The surface covered by the binder lay across two helices and a loop of the iron-sulfur cluster assembly protein from Fervidibacillus, and mixed aromatic side chains with charged ones. Nothing was measured experimentally: all structures and binding effects were computational predictions.

Target sequence, possibly a single domain: MKIIERCYEELKYVFDPELAVNIVDLGLIDHIDLTDDHSVTVTMNVLEHTKKDDIACLVKGVKYALRFVDGIEKVKVNIVSNPSWTPERMNEQMKKQLIG

Starting minibinder, 85 residues: DSDLKKIKKILELLENGDYDEIEKELEKIAENPDYRDKAEEVIELVTSGGTSPKDILNALYDLLYVVFQFEKKDKKKKKDKKDKQ

A model of the two together, with the target as the first chain:
């Protein structure tokens, strides 16, 4: 399994602290870059109205979850608003639970 | 299974709301004196009736980091022994 694919699997253990739903199924991950052999940068959105404390929890979770991936020593998280998050980025099952 | 795998299982159990099983898994982690104090802090949060999921998640991530740091140190010690030929 490629290291990026492994990263997405581990990020399923990172949950939005208000919704208790993992950030991959919420569609928060924009992309993941390998910047060298041992460094990964995760570029992601947050949901609208996410408070700073919740953002800090998400960032902590991302950094720690990716330590399960062999070969990663440094993790950087970029929070972006462009492209903006939309409900269409969620998987179909999650849309039913959140949007109804 | 390693303590890291147990923490990953606990995170899955939290998503499913299986708090009784979470407590059992945390008690197993607390048997290791290196993690005992941190694991007991998480157990207290999980067994308290008013603790938010955010506080539990933060504490679980902190426990994950502590366990990872100890396991990383153990791997380095084993590698150093192999290099002494």
């Amino acid at each position: 399994m490629k290291i990026i694919e492994r990263c997405y699997e581990e990020l399923k253990y990172v949950f939005d602290p208000e919704l208790a739903v993992n950030i991959v199924d919420l569609g928060l991950i924009d992309h993941i870059d390998l910047t060298d052999d041992h460094s990964v940068t995760v570029t992601m959105n947050v949901l609208e109205h996410t408070k700073k404390d919740d953002i800090a929890c998400l960032v902590k979770g991302v950094k720690y979850a990716l330590r399960f991936v062999d070969g990663i020593e440094k993790v950087k998280v970029n929070i972006v608003s462009n492209p903006s998050w939309t409900p269409e980025r969620m998987n179909e099952q999650m849309k039913k639970q959140l949007i109804g | 299974d390693s303590d890291l795998k147990k923490i990953k299982k606990i995170l899955e159990l939290l998503e499913n709301g299986d708090y009784d099983e979470i407590e059992k898994e945390l008690e197993k982690i607390a048997e290791n004196p290196d993690y005992r104090d941190k694991a007991e802090e998480v157990i207290e949060l999980v067994t308290s009736g008013g603790t938010s999921p955010k506080d539990i998640l933060n504490a679980l991530y902190d426990l994950l980091y502590v366990v990872f740091q100890f396991e990383k140190k153990d791997k380095k010690k084993k590698k150093d022994k192999k290099d002494k030929q």

Each trial mutated the current lead, meaning the best binder design up to that point, and was compared with it.

Trial 1 introduced L64M in the binder's fourth helix. The starting design could not be placed reliably on the target, so the leucine's contacts were unknown. Of the two designs, the variant was the better predicted binder, and it became the current lead. M64 lay against target Y64 and F68, suggesting that flexible methionine fitted these rings better than branched leucine.

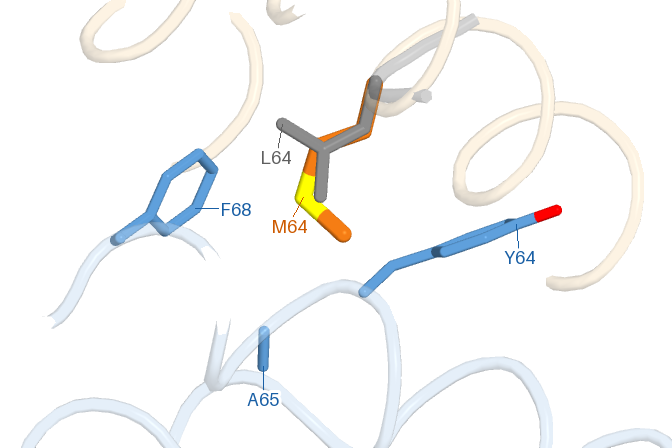
L64M beside target Y64, A65 and F68, with the old side chain gray, the new one orange and target residues blue. Here and below, any dashes link polar atoms that lie close in one sampled model; the text counts only contacts that most of the models share.

Trial 2 combined L57E and Y61K in helix 4. L57 had touched target F15 and P17, while Y61 had hydrogen-bonded to the backbone of target F15 and contacted C57, K60, G61 and Y64. Predicted binding was far worse than for the current lead, and no reliable pose remained. Placing charges on this largely nonpolar patch was probably costly, although the two effects were not separated.

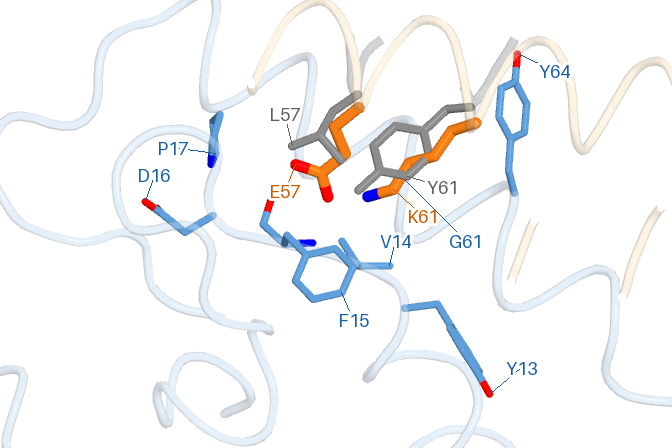
Y61K and L57E overlaid on the earlier pose, near target F15, P17, G61 and Y64.

Trial 3 made L11M and E12F in helix 1, together with N58Y in helix 4. L11 had rested on target F15, E12 had contacted and hydrogen-bonded to target Y13, and N58 had touched target C57. The variant was predicted to be a much weaker binder and lacked a dependable pose. Added bulk or the loss of the hydrogen bond may have contributed.

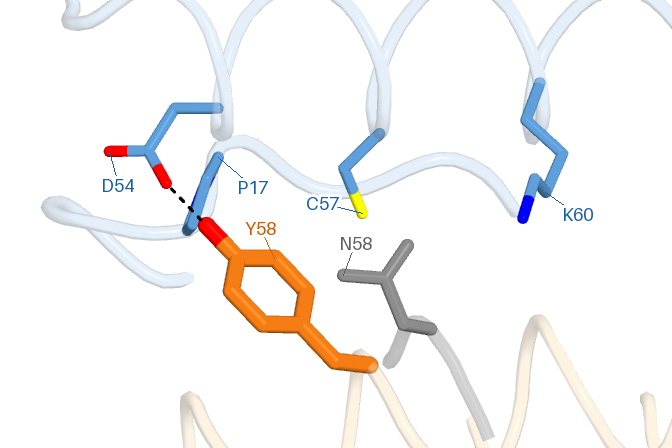
N58Y with target P17, D54, C57 and K60.

Trial 4 paired L11Q with N58V, replacing the binder residues that met target F15 and C57, respectively. Against the current lead, the pair lost heavily on predicted binding, and its placement became uncertain. Polar glutamine may have covered the phenyl ring poorly, and β-branched valine tends to be unfavorable in helices.

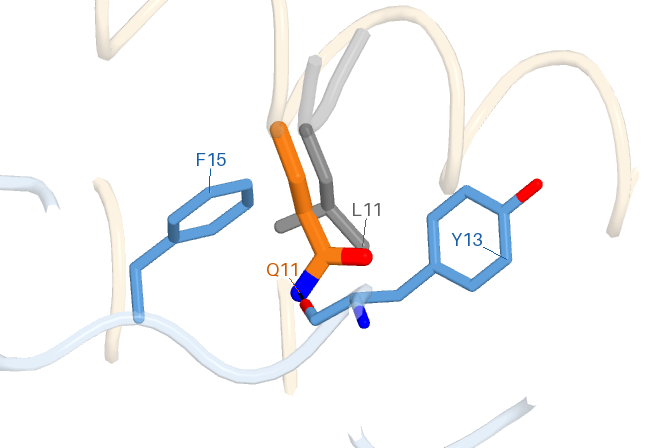
L11Q with target Y13 and F15.

Trial 5 introduced K8V in helix 1 and D62W in helix 4. K8 had formed a salt bridge with target E10 and lain against Y13 and F68; D62 had formed a salt bridge with target K60. The change was a large predicted loss, with no well-defined complex. Neither replacement could pair with a charge, which plausibly explained the result.

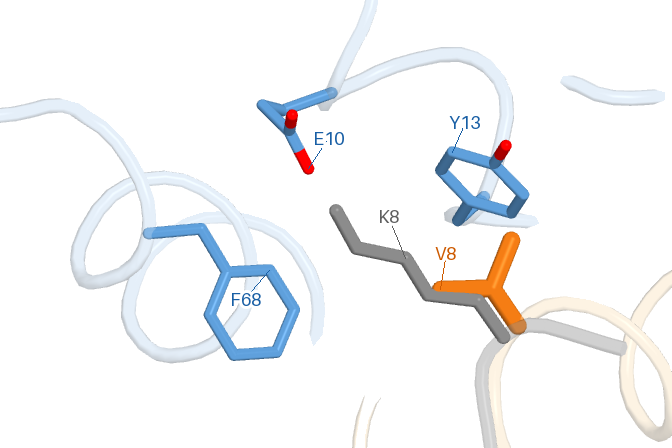
K8V overlaid on the earlier pose, near target E10, Y13 and F68.

Trial 6 tested L57W alone, at the leucine covering target F15 and P17. Of the two designs, the current lead was the better predicted binder. The variant had no reliable pose, suggesting that the indole ring was too large for the space beside the target loop.

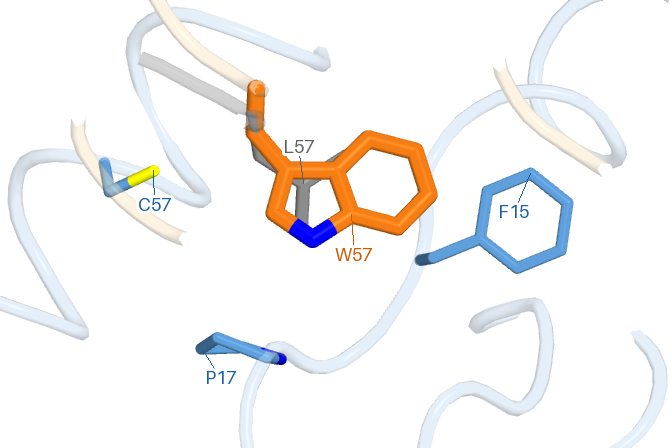
L57W with target F15, P17 and C57.

Trial 7 combined L4V and K8I in helix 1. L4 had contacted target F68, and K8 had reached target E10, Y13 and F68. Computed binding was far worse, and the binder's position was unresolved. Valine may have fallen short of the ring, while isoleucine could not preserve the salt bridge.

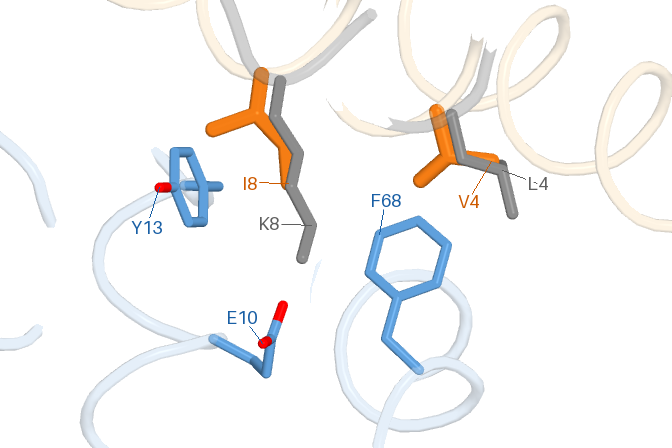
K8I and L4V overlaid on the earlier pose, near target E10, Y13 and F68.

Trial 8 made K8G, L11G and N58G, removing side chains that had met target E10, Y13 and F68, target F15, and target C57, respectively. The variant was expected to bind much more weakly and could not be positioned with confidence. Glycine offers no side-chain packing and destabilizes helices, so both interface and fold may have suffered.

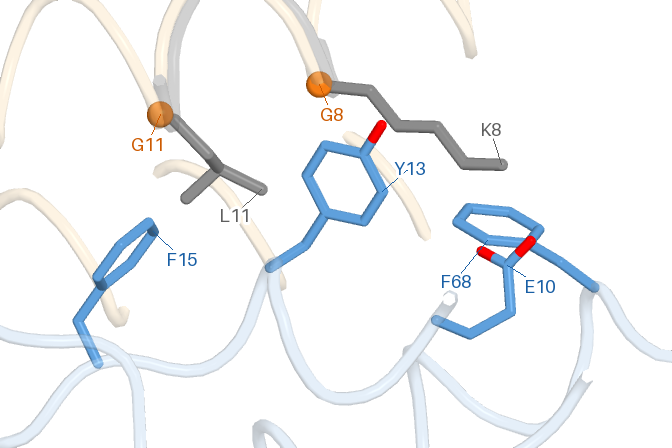
K8G and L11G overlaid on the earlier pose, near target E10, Y13, F15 and F68.

Trial 9 paired E15Y, in helix 1, with M64R. E15 had touched target F15, and M64 had rested on target Y64 and F68. Against the current lead, the variant lost on predicted binding and gave no dependable pose. Crowding by tyrosine or a new charge at the aromatic patch could have been responsible.

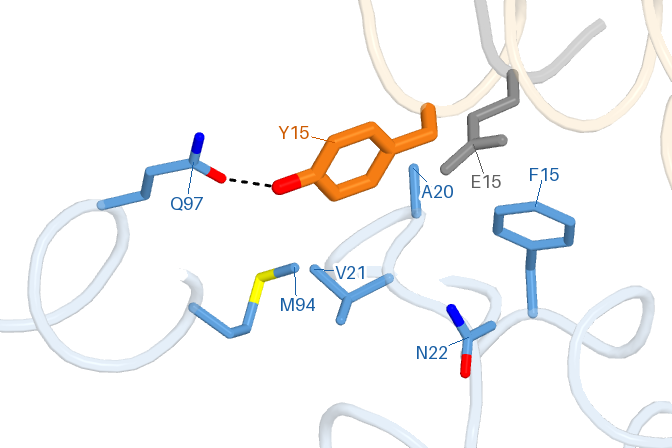
E15Y with target F15, A20, V21 and N22.

Trial 10 introduced P53L and N58S in helix 4. P53 had only grazed target P17, and N58 had contacted target C57. The pair was a predicted gain and was carried forward. L53 reached target P17 and A20, S58 hydrogen-bonded to target K60, and binder D62 now also packed against that lysine. Fuller coverage of the loop and the new hydrogen bond were both plausible contributors.

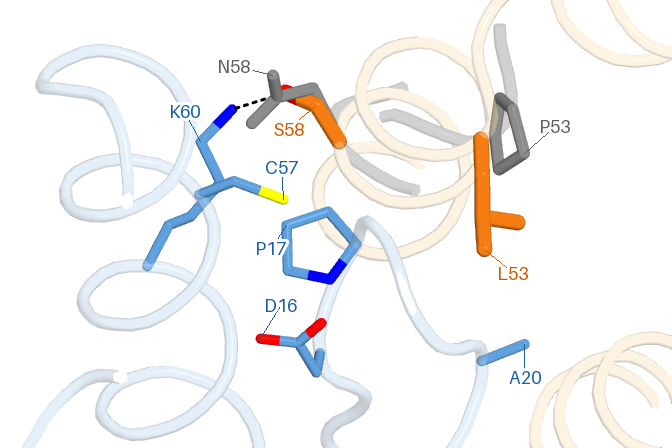
N58S and P53L with target P17, A20, C57 and K60.

Trial 11 tested E15A, shortening the glutamate beside target F15. Of the two designs, the variant was the better predicted binder, and it became the current lead. A15 still touched that ring, although binder L11 lost a contact with target Y13 and binder E12 lost its hydrogen bond to it. The gain may have come from removing a carboxylate from a nonpolar surface.

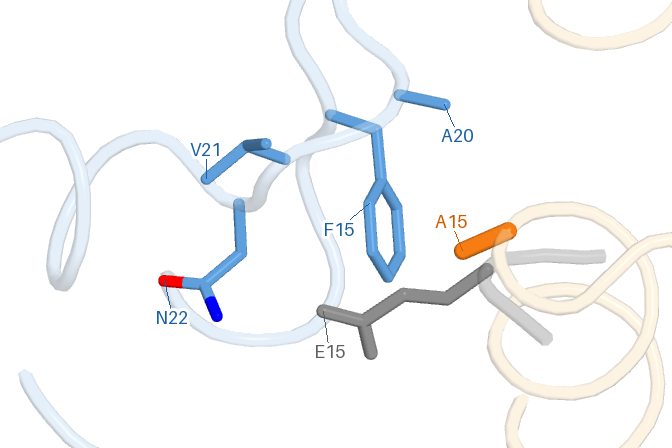
E15A with target F15, A20, V21 and N22.

Trial 12 combined L4F, L57M and D62E. L4 had contacted target F68, L57 had covered target F15 and P17, and D62 had both packed against and ion-paired with target K60. Predicted binding was worse. Each replacement kept its partners, but E62 retained only the salt bridge; binder K8 also lost target F68, and binder L53 lost target A20. Even these conservative substitutions apparently loosened the fit when combined.

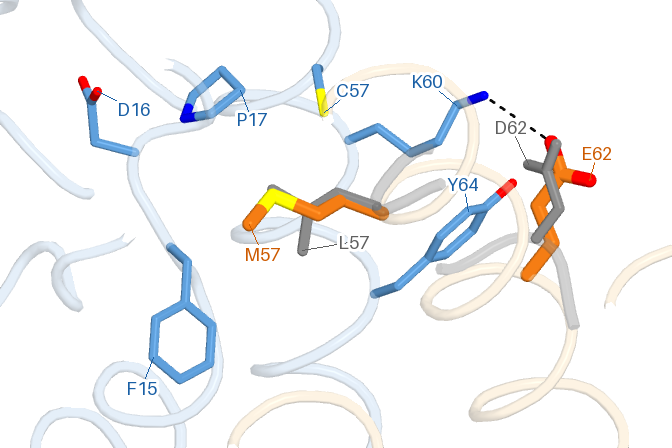
L57M and D62E with target F15, P17, K60 and Y64.

Trial 13 made K54M in helix 4, where the lysine had lain against target P17, D53, D54 and C57. The variant was about the same as the current lead in predicted binding and was not retained. M54 kept these contacts except that with D53, suggesting that the lysine had contributed mainly through its hydrocarbon portion.

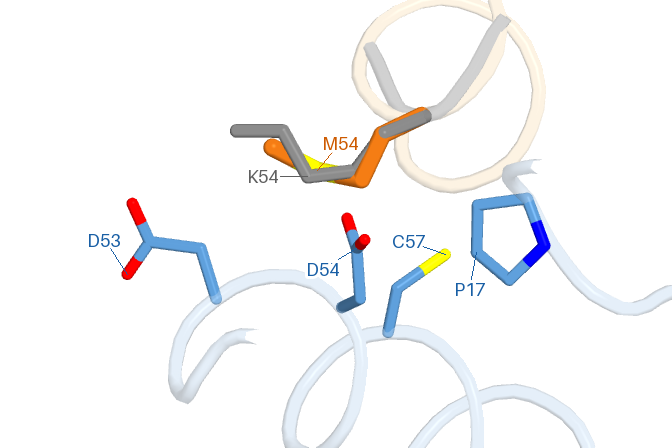
K54M with target P17, D53, D54 and C57.

Trial 14 paired Y61F with M64P. Y61 had hydrogen-bonded to the backbone of target F15 and contacted C57, K60, G61 and Y64, while M64 had covered target Y64 and F68. Against the current lead, the variant lost heavily on predicted binding and had no reliable pose. Phenylalanine lacked the hydrogen-bonding hydroxyl, but proline could have disrupted helix 4 by itself, so the hydroxyl's value remained unknown.

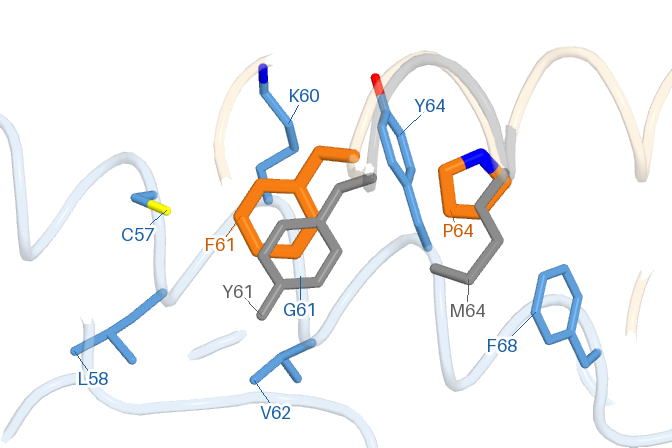
Y61F and M64P overlaid on the earlier pose, near target C57, K60, G61, Y64 and F68.

Trial 15 introduced V42I and K54R. V42, in helix 3, had made no persistent target contact; K54 had touched target P17, D53, D54 and C57. The change was a predicted gain, and both mutations were kept. R54 preserved those contacts and added a salt bridge to target D54, while I42 remained outside the interface. Binder M64 gained target A65, and binder K8 lost target F68. The salt bridge was the most direct explanation, though an effect of V42I on the fold was not excluded.

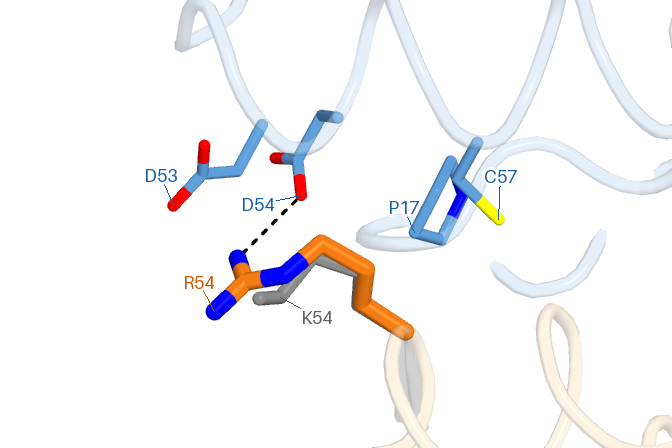
K54R with target P17, D53, D54 and C57.

Trial 16 combined D1S at the N-terminus, E41K in helix 3 and Y65H in helix 4. Of the original residues, only Y65 had consistently touched the target, at its Y64. Of the two designs, the variant was the better predicted binder, and it became the current lead. H65 met the same ring, and S1 and K41 made no lasting contact, so the contacts did not explain the improvement.

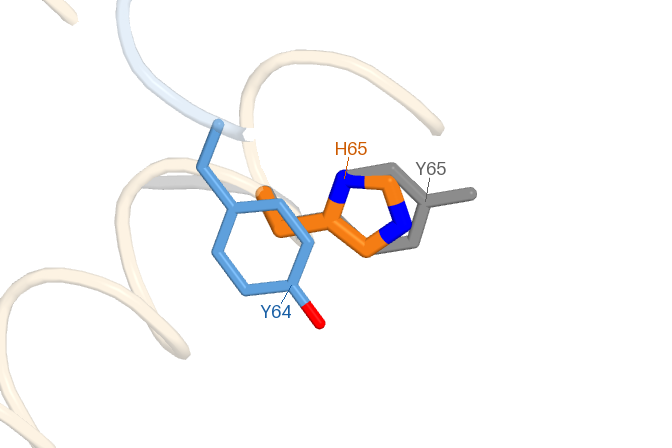
Y65H with target Y64.

Trial 17 paired A15S with V67E, in helix 4. A15 had touched target F15, and V67 had just brushed target F68. Computed binding was worse than for the current lead. S15 kept its contact, E67 packed against target F68, and binder E12 regained its hydrogen bond to target Y13, but binder M64 lost target Y64. Polar groups beside the phenyl rings, or the displaced methionine, may have outweighed the added contacts.

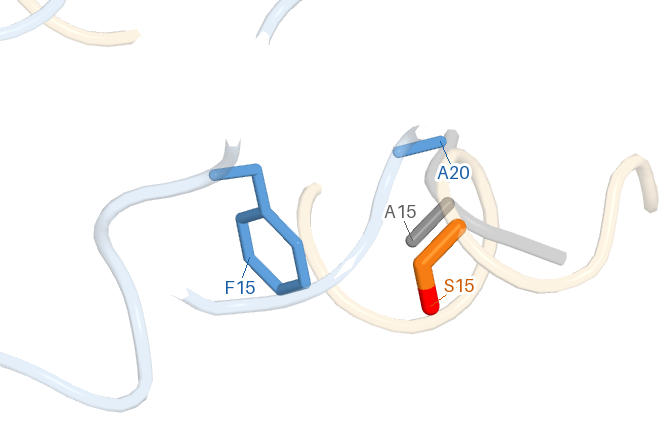
A15S with target F15 and A20.

The best design was that of trial 16, carrying D1S, E15A, E41K, V42I, P53L, K54R, N58S, L64M and Y65H. It was predicted to bind far better than the starting design, with a confidently modelled interface.

Final sequence: SSDLKKIKKILELLANGDYDEIEKELEKIAENPDYRDKAEKIIELVTSGGTSLRDILSALYDLMHVVFQFEKKDKKKKKDKKDKQ

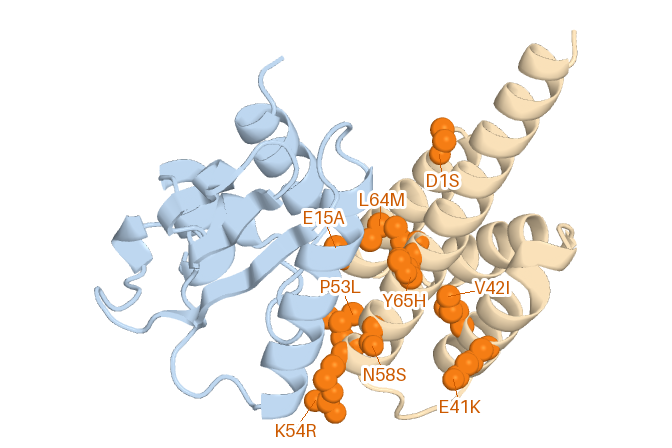
The final complex, with the target pale blue, the binder pale orange and side chains that differ from the start as orange spheres.

Overall, the predictions favored binder helices 1 and 4 presenting well-fitted nonpolar side chains to the target's rings. The target loop around F15, P17 and A20 was covered by binder L11, L53, L57 and a small A15. Binder Y61 lay against target C57, K60 and G61 and hydrogen-bonded to the loop backbone. Around target Y64 and F68, flexible binder M64 was favored over leucine and was supported by the binder's L4, H65 and F68.

The favored polar residues matched nearby target groups: binder K8 with target E10, binder R54 with target D54, and binder S58 and D62 with target K60. Binder K8 and E12 also flanked target Y13. Binder K72 remained near the like charge of target R67, a pairing that no trial examined.

Only L64M, E15A, L57W and K54M were tested singly, so most preferences were inferred from combinations. With that limit, the predictions argued against tryptophan at binder position 57, new polar or charged groups on the nonpolar patches, loss of the salt bridges at positions 8 and 62, and glycine or proline within the contacting helices.